Replacements in a nanobody modelled against bacterial thioredoxin

Target, bacterial thioredoxin: MSSELIVHTSDAAFEKDVLNADIPVLLDFWAPWCGPCKMIAPILDDIAAEFEGRLKVVKLNIDDNEATPSRFGVRGIPTLMVFKNGEVVATKVGALAKGQLTAFVEASIA

Starting nanobody, numbered sequentially along the chain: QVQLQESGGGLVQAGGSLRLSCAASGRTSSTDAMGWFRKAPGKEREFVAAIELSDGETYYADSVKGRFAFSRDNAKNTVYLQMNSLKPEDTAVYYCVAMISQRGPGGSFVAQMYWGQGTQVTVSS

Structure prediction before any mutation:
């Protein structure tokens, strides 16, 4: 159910999915073989459901998309960025517990 | 903090086999996963295969499934990519990559990616 709320973007779709979004975006840079990324995947599903209508949760798989991570200087994964009106307003590098990630999102979209 | 040395590339005829090696040195005990990417002229970098070192789980791009296989030698801190039934479209520079997970501020947990120098694989028809 909540995984259906996650948008999987690409370098080609990034502008449409993230920069042109009508509500704030939480962008997750990840890879399938990244342990810390897998730790937060179910937490992002929960956040997408809890924040439905207030936040768009988007994931970018860096295995097949090198341009966007380079553009935003992503060196480690997971990296989470919050976009408002096409601009980065907050960045969090690394996997955190659900309470910490929820607090990060709340603060970023306030 | 980790250094990666690829070897085993070369020229091979279509239908042939090669085995790529990637030897890791430095802080190798903290490496969580290793993988291979490839870059052909005029194409974007492409994921090939990866292995999680803790449980041996493997991942393969659809284009190489059934033809490429990972193995490892923990005593030598080395992973191998066995490439069978090679095709001209497998021609590329192959890069070894390692993920090393670290704890950061606030109990965060991040994987950093480290890249090798690349080894050329050329498959002639």
């Amino acid at each position: 159910m909540s995984s259906e709320l996650i948008v999987h973007t690409s370098d080609a779709a990034f502008e449409k999915d993230v920069l042109n979004a009508d509500i704030p975006v939480l962008l997750d840079f990840w890879a399938p073989w990244c342990g810390p990324c897998k730790m937060i995947a179910p937490i992002l599903d929960d956040i997408a459901a809890e924040f439905e209508g207030r936040l768009k949760v988007v994931k970018l798989n860096i295995d097949d998309n090198e341009a966007t991570p380079s553009r935003f200087g992503v060196r480690g994964i997971p990296t989470l960025m919050v976009f408002k009106n096409g601009e980065v307003v907050a960045t969090k590098v690394g996997a955190l517990a659900k309470g910490q990630l929820t607090a990060f999102v709340e603060a970023s979209i306030a | 903090q980790v250094q990666l040395q690829e070897s085993g590339g070369g020229l091979v005829q279509a239908g042939g086999s090669l085995r790529l090696s990637c030897a890791a040195s430095g802080r190798t005990s903290s490496t969580d996963a290793m993988g291979w990417f490839r870059k052909a002229p005029g194409k974007e970098r492409e994921f090939v295969a990866a292995i999680e070192l803790s449980d041996g789980e493997t991942y393969y791009a659809d284009s190489v499934k059934g033809r490429f296989a990972f193995s490892r030698d923990n005593a030598k801190n080395t992973v191998y990519l066995q490439m069978n039934s090679l095709k001209p479209e497998d021609t590329a520079v192959y890069y070894c990559v390692a993920m090393i997970s670290q704890r950061g501020p606030g109990g965060s947990f991040v994987a950093q990616m480290y890249w090798g120098q690349g080894t050329q694989v050329t498959v002639s028809s």

All structures and effects on binding described here were predicted by computer, not measured in a laboratory.

1. S108D, in CDR3 of the starting nanobody, was predicted to be severely damaging. Serine had rested against target G94 and L96, whereas aspartate kept only L96. The hydrogen bond from the backbone of binder G106 to target Q100 disappeared, and binder E44 came near the like-charged target E66. A carboxylate was probably a poor match for this uncharged patch. The starting design remained the parent.

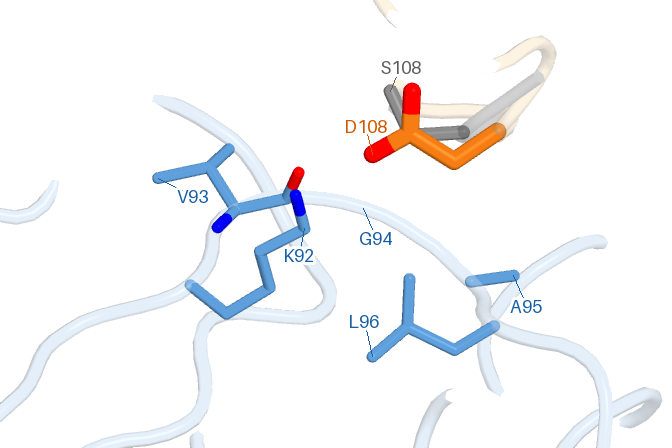
S108D beside target G94, A95 and L96, with the old side chain gray, the new one orange and the target's residues blue. The close-ups each come from a single predicted structure, whose polar contacts are dashed; the text goes by what most predictions agree on, which may be fewer bonds.

2. The CDR3 replacements S101D, F109W and A111V were together predicted to be very damaging. Binder position 101 lost its faint touch on target P36. W109 and V111 retained P36 and their backbone hydrogen bonds to target A95 and I77, respectively, and the valine added contact with C34 and I77. However, the link from binder G106 to target Q100 broke. The extra bulk may have shifted the loop, though no single replacement could be blamed.

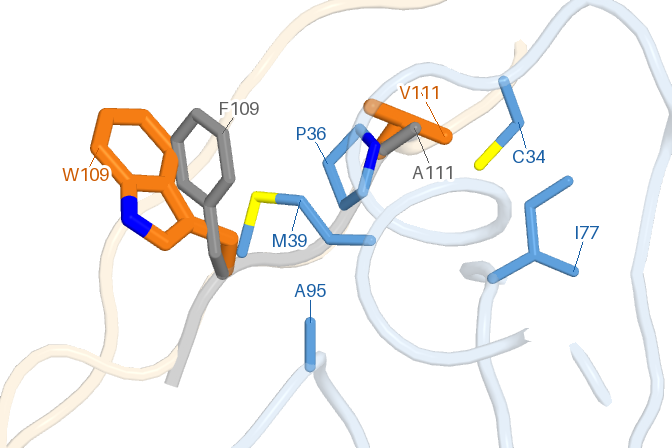
F109W and A111V with target C34, P36, I77 and A95.

3. A mutant combining A33W in CDR1, A50F in CDR2 and Q112V in CDR3 was also predicted to be severely damaging. Both alanines had lain against target W33, while the glutamine had grazed target R75 and G76. The mutant could not be placed reliably on the target. The new aromatic rings plausibly filled space that the target's tryptophan needed.

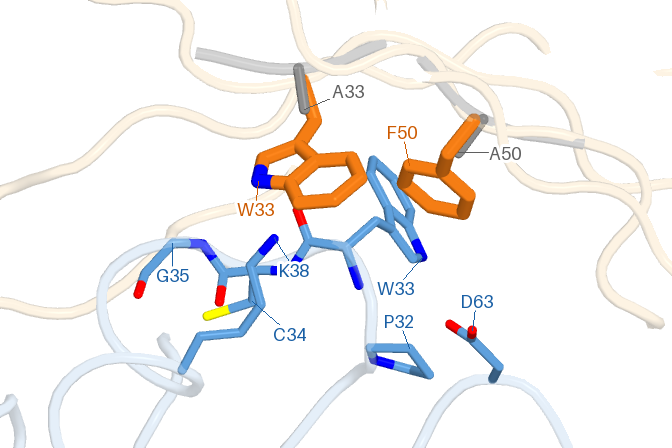
A33W and A50F, laid onto the parent's pose, with target P32, W33 and K38.

4. For A111R alone, the prediction was heavily damaging. The alanine had sat against target P36 and made a backbone hydrogen bond with I77, but with arginine the binding mode became uncertain. A long, positively charged side chain may have been hard to accommodate on this largely nonpolar surface.

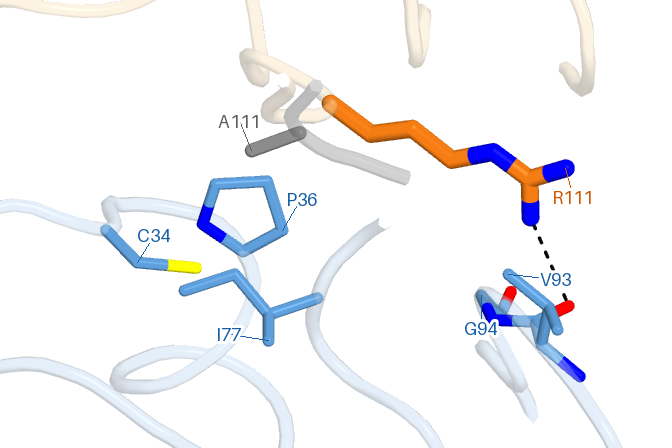
A111R with target C34, P36 and I77.

5. Making S101H, F109K and V110L together in CDR3 was predicted to be highly damaging. In the parent, S101 had brushed target P36, F109 had leaned on it, and V110 had fitted against target G76, I77, V93 and G94. No dependable complex emerged. A charge beside the proline or a longer side chain at 110 could each have been responsible.

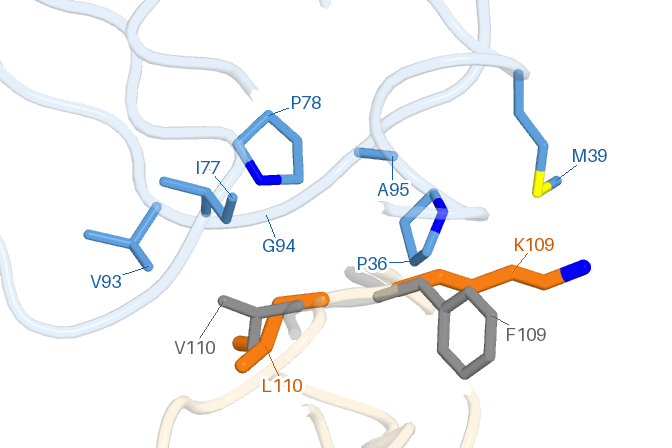
V110L and F109K with target P36, I77, V93 and G94.

6. The CDR3 replacement M99F was predicted to be severely damaging. Methionine had contacted target W33 and C34, and the mutant had no trustworthy position on the target. Phenylalanine is also hydrophobic, so its broad, rigid ring was the likelier problem.

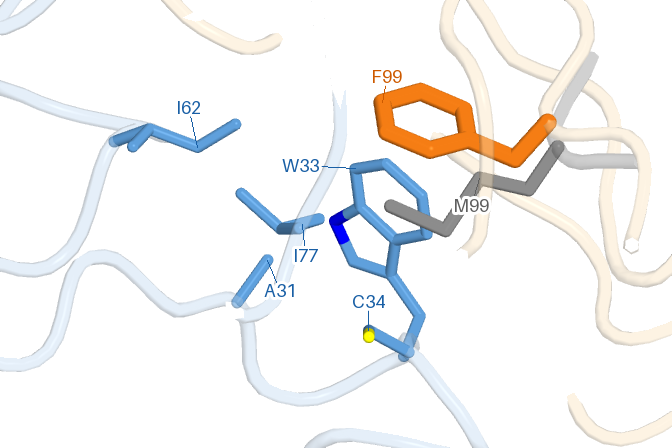
M99F with target W33, C34 and I77.

7. G107R, S108A and V110D, all in CDR3, were jointly predicted to be very damaging. The original residues had lain along target V93 through L96, with the valine also reaching G76 and I77. The mutant's placement was unresolved. Burying aspartate in the valine's nonpolar site would probably be costly, but the other replacements may have contributed.

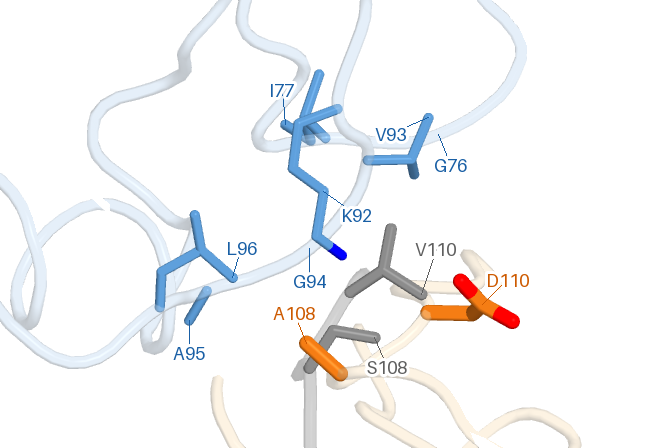
V110D and S108A with target I77, V93, G94 and L96.

8. A33V, in CDR1, was predicted to be strongly damaging. Alanine had touched target W33, and valine left the model without a convincing complex. Together with the earlier mutant containing A33W, this suggested very little spare room beside the target's indole ring.

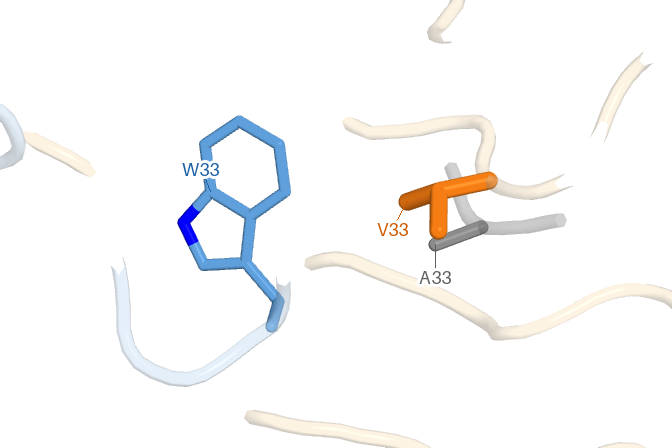
A33V with target W33.

9. G106R, in CDR3, was predicted to be damaging, though less so than the preceding mutants. The backbone hydrogen bond to target Q100 survived, and binder M99 gained contact with target I77. These contacts did not explain the decline, although the loop may have benefited from glycine's flexibility.

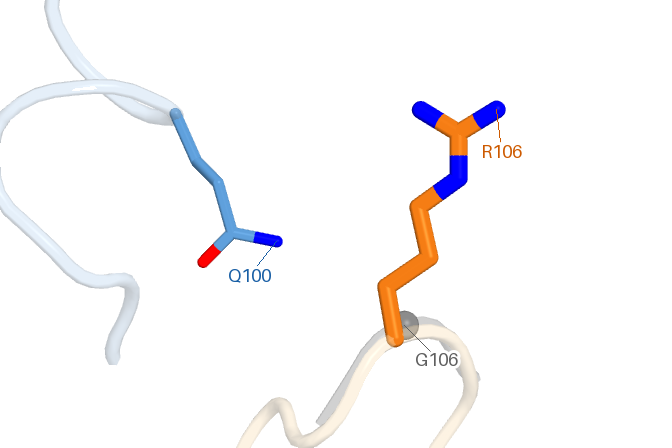
G106R with target Q100.

10. The model predicted Q112G, in CDR3, to be severely damaging. Glutamine had only skimmed target R75 and G76, yet without it the nanobody could not be positioned with confidence. Glycine may have loosened the backbone next to binder A111 and its hydrogen bond to target I77.

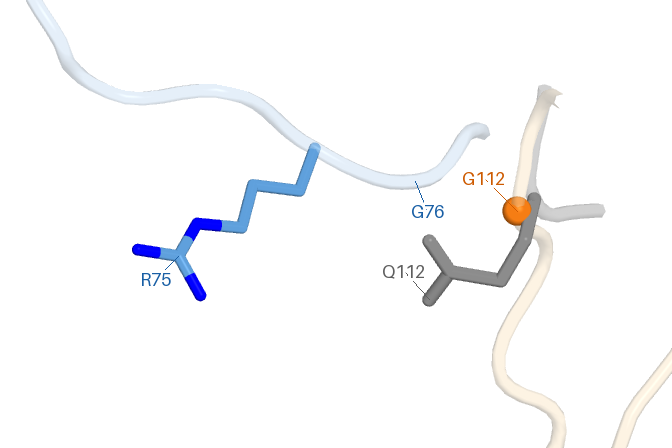
Q112G, laid onto the parent's pose, with target R75 and G76.

11. F109L, in CDR3, was predicted to be advantageous. Like phenylalanine, leucine rested on target P36 and made a backbone hydrogen bond with A95. The unchanged contacts left the gain unexplained, though a smaller aliphatic side chain may have fitted the proline more comfortably. This mutant became the parent.

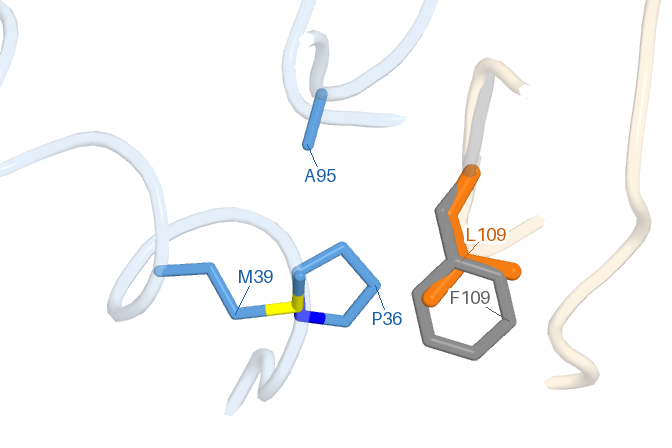
F109L with target P36, M39 and A95.

12. The combination of G35F in CDR1, Y59F in CDR2 and M99I in CDR3 was predicted to be highly damaging. Binder G35 had sat just within reach of target W33, and M99 had contacted W33, C34 and I77. Binder Y59 had covered target P32 and W33 while hydrogen bonding to K38. No reliable arrangement was found for the mutant. Crowding of the tryptophan and loss of the tyrosine hydroxyl were both plausible causes.

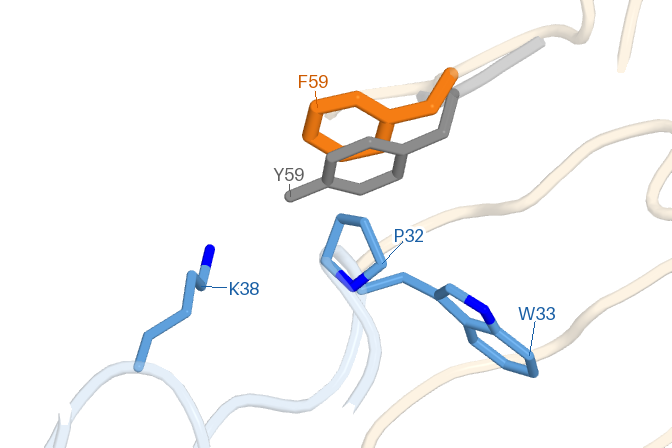
Y59F, laid onto the parent's pose, with target P32, W33 and K38.

13. Q112L, in CDR3, was predicted to be advantageous. Leucine met target R75 and G76 as lightly as glutamine had, so direct contacts offered no explanation. It may instead have steadied the loop, the opposite of the effect suspected for glycine. The new parent carried F109L and Q112L.

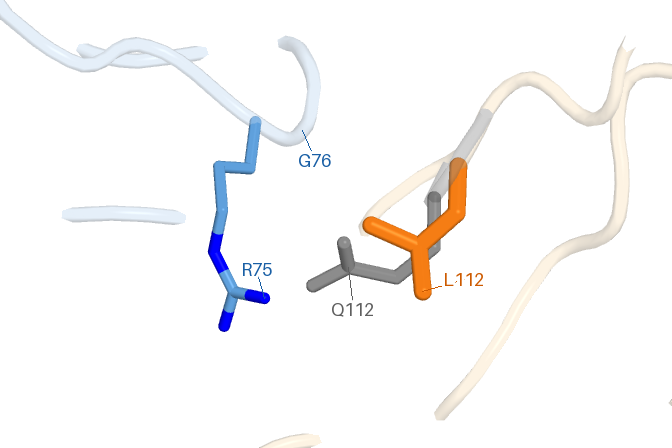
Q112L with target R75 and G76.

14. G35L in CDR1, with A111L and the reversion L112Q in CDR3, was predicted to be severely damaging. Binder G35 had bordered target W33, A111 had engaged P36 and I77, and L112 had grazed R75 and G76. The modelled complex became unreliable. Beyond undoing the previous gain, the mutant added bulk at positions 35 and 111, and these effects could not be separated.

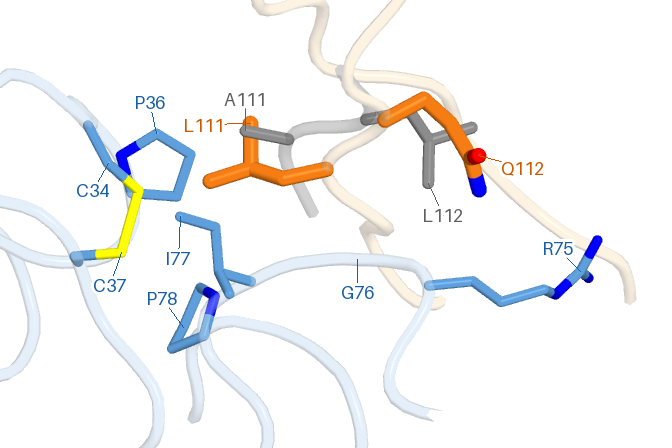
A111L and L112Q, laid onto the parent's pose, with target P36, R75, G76 and I77.

15. For M113F, in CDR3, the prediction was very damaging. Methionine had touched target W33, and phenylalanine extended this to I62 and I77, while binder E44 approached the like-charged target E66. The ring may have nudged the nanobody into a less favorable position despite its broader contact.

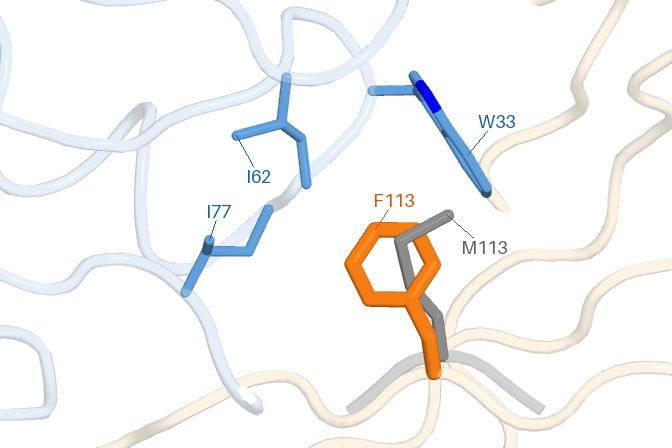
M113F with target W33, I62 and I77.

16. The CDR3 replacements M99L, L109V and A111Q were together predicted to be advantageous. L99 kept target W33 and C34 and added I77. V109 and Q111 preserved contact with P36 and their backbone hydrogen bonds to A95 and I77. Elsewhere, binder Y59 gained a hydrogen bond to the backbone of target P32, V110 gained contact with G94, and M113 exchanged W33 for I62. No replacement could be credited individually, but glutamine showed that position 111 could hold more than alanine. All three were carried into the parent.

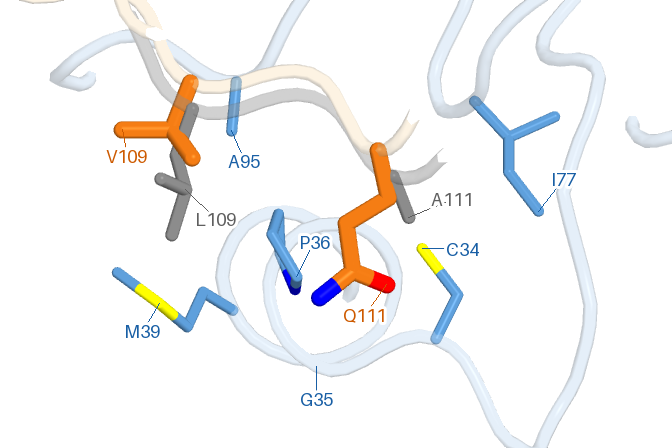
A111Q and L109V with target C34, P36, I77 and A95.

17. S108A, in CDR3, was predicted to be severely damaging. Serine had lain against target G94 and L96, whereas alanine merely brushed R75, implying a substantial shift. Binder R45 lost its packing against target E66, binder E52 lost W33, and binder G106 lost its hydrogen bond to Q100. Since aspartate had also failed here, the small neutral hydroxyl probably helped hold the loop in shape.

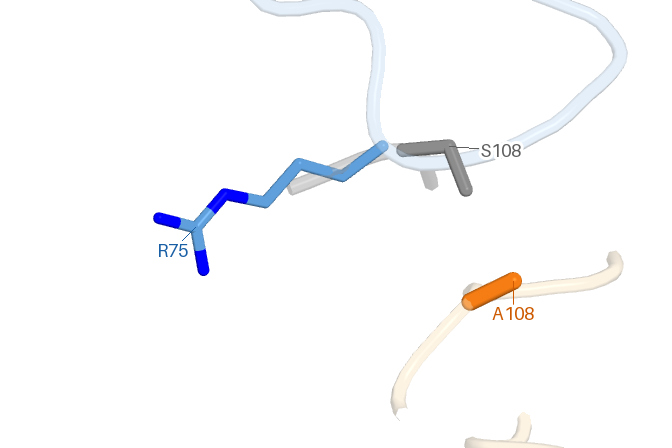
S108A with target R75, the parent laid onto the mutant's pose.

18. L112R, in CDR3, was predicted to be heavily damaging. Leucine had been at the margin of target R75 and G76, and arginine gave no credible binding mode. Repulsion from R75 was a reasonable suspect, as was losing whatever support leucine gave the loop.

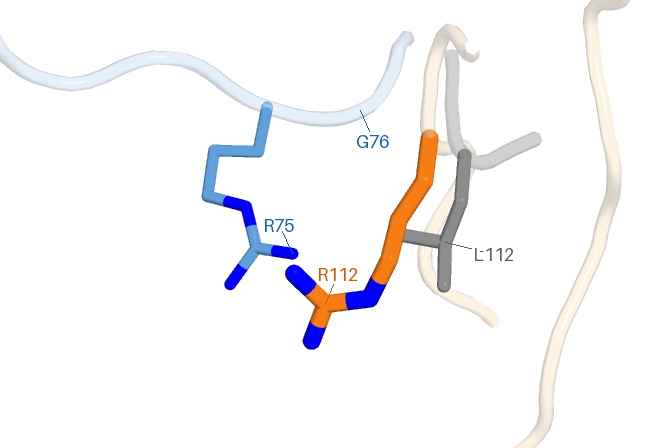
L112R, laid onto the parent's pose, with target R75 and G76.

19. Q102D, S108G and the reversion Q111A, all in CDR3, were collectively predicted to be damaging. Binder position 102 had no lasting target contact before or after, and A111 kept glutamine's interactions with target P36 and I77. G108 only skimmed target G94, A95 and L96, and the hydrogen bond from binder G106 to target Q100 vanished, as in the other modelled complexes lacking S108. This pointed to the serine without isolating it, and the parent was retained.

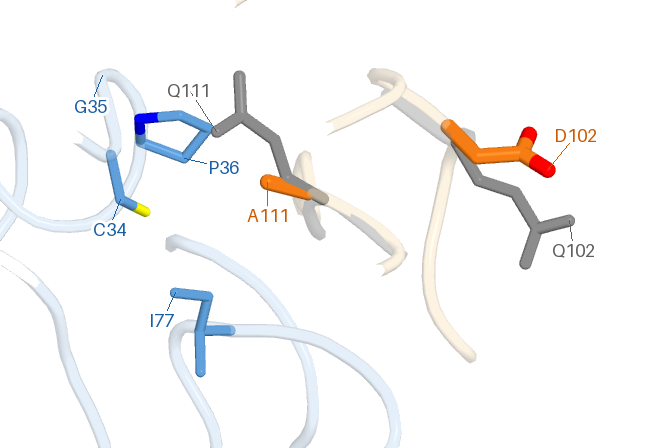
Q111A and Q102D with target C34, P36 and I77.

The best design was mutant 16, which differed from the start by M99L, F109V, A111Q and Q112L. It had a confidently modelled interface and was predicted to be far better than the starting nanobody.

Final nanobody: QVQLQESGGGLVQAGGSLRLSCAASGRTSSTDAMGWFRKAPGKEREFVAAIELSDGETYYADSVKGRFAFSRDNAKNTVYLQMNSLKPEDTAVYYCVALISQRGPGGSVVQLMYWGQGTQVTVSS

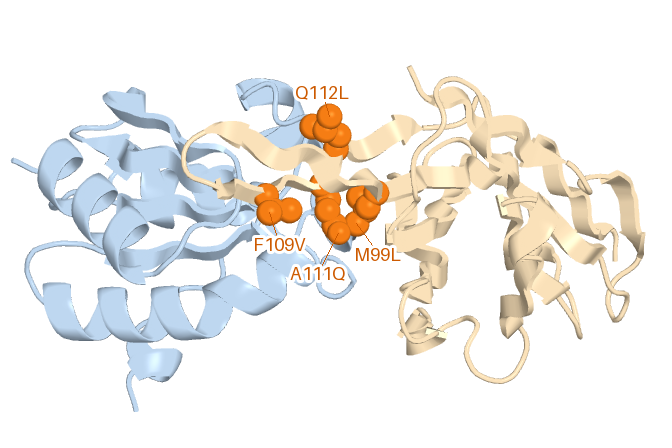
The final complex, with the target pale blue, the binder pale orange and side chains differing from the start as orange spheres.

The predictions favored a snug pocket for target W33, lined by binder A33, F37, F47, A50, E52, Y59, V97 and L99. Position 33 did best as alanine, and position 99 suited leucine or methionine rather than phenylalanine. Mutants that enlarged binder G35 or A50 also fared badly, though always alongside other replacements. Around this pocket, binder E52 and E57 formed salt bridges with target K38, Y59 hydrogen bonded to K38 and the P32 backbone, and binder R45 paired with target E66.

Along CDR3, the predictions favored preserving the backbone hydrogen bonds from binder positions 106, 109, 111 and 113 to target Q100, A95, I77 and R75, respectively. The preferred side chains were glycine at 106, serine at 108, a modest aliphatic residue at 109 against target P36, valine at 110, neutral glutamine or alanine at 111, leucine at 112 and methionine at 113. They argued against arginine at 106, 111 or 112, aspartate or alanine at 108, glycine at 112, and extra aromatic bulk near target W33, even where it added contacts.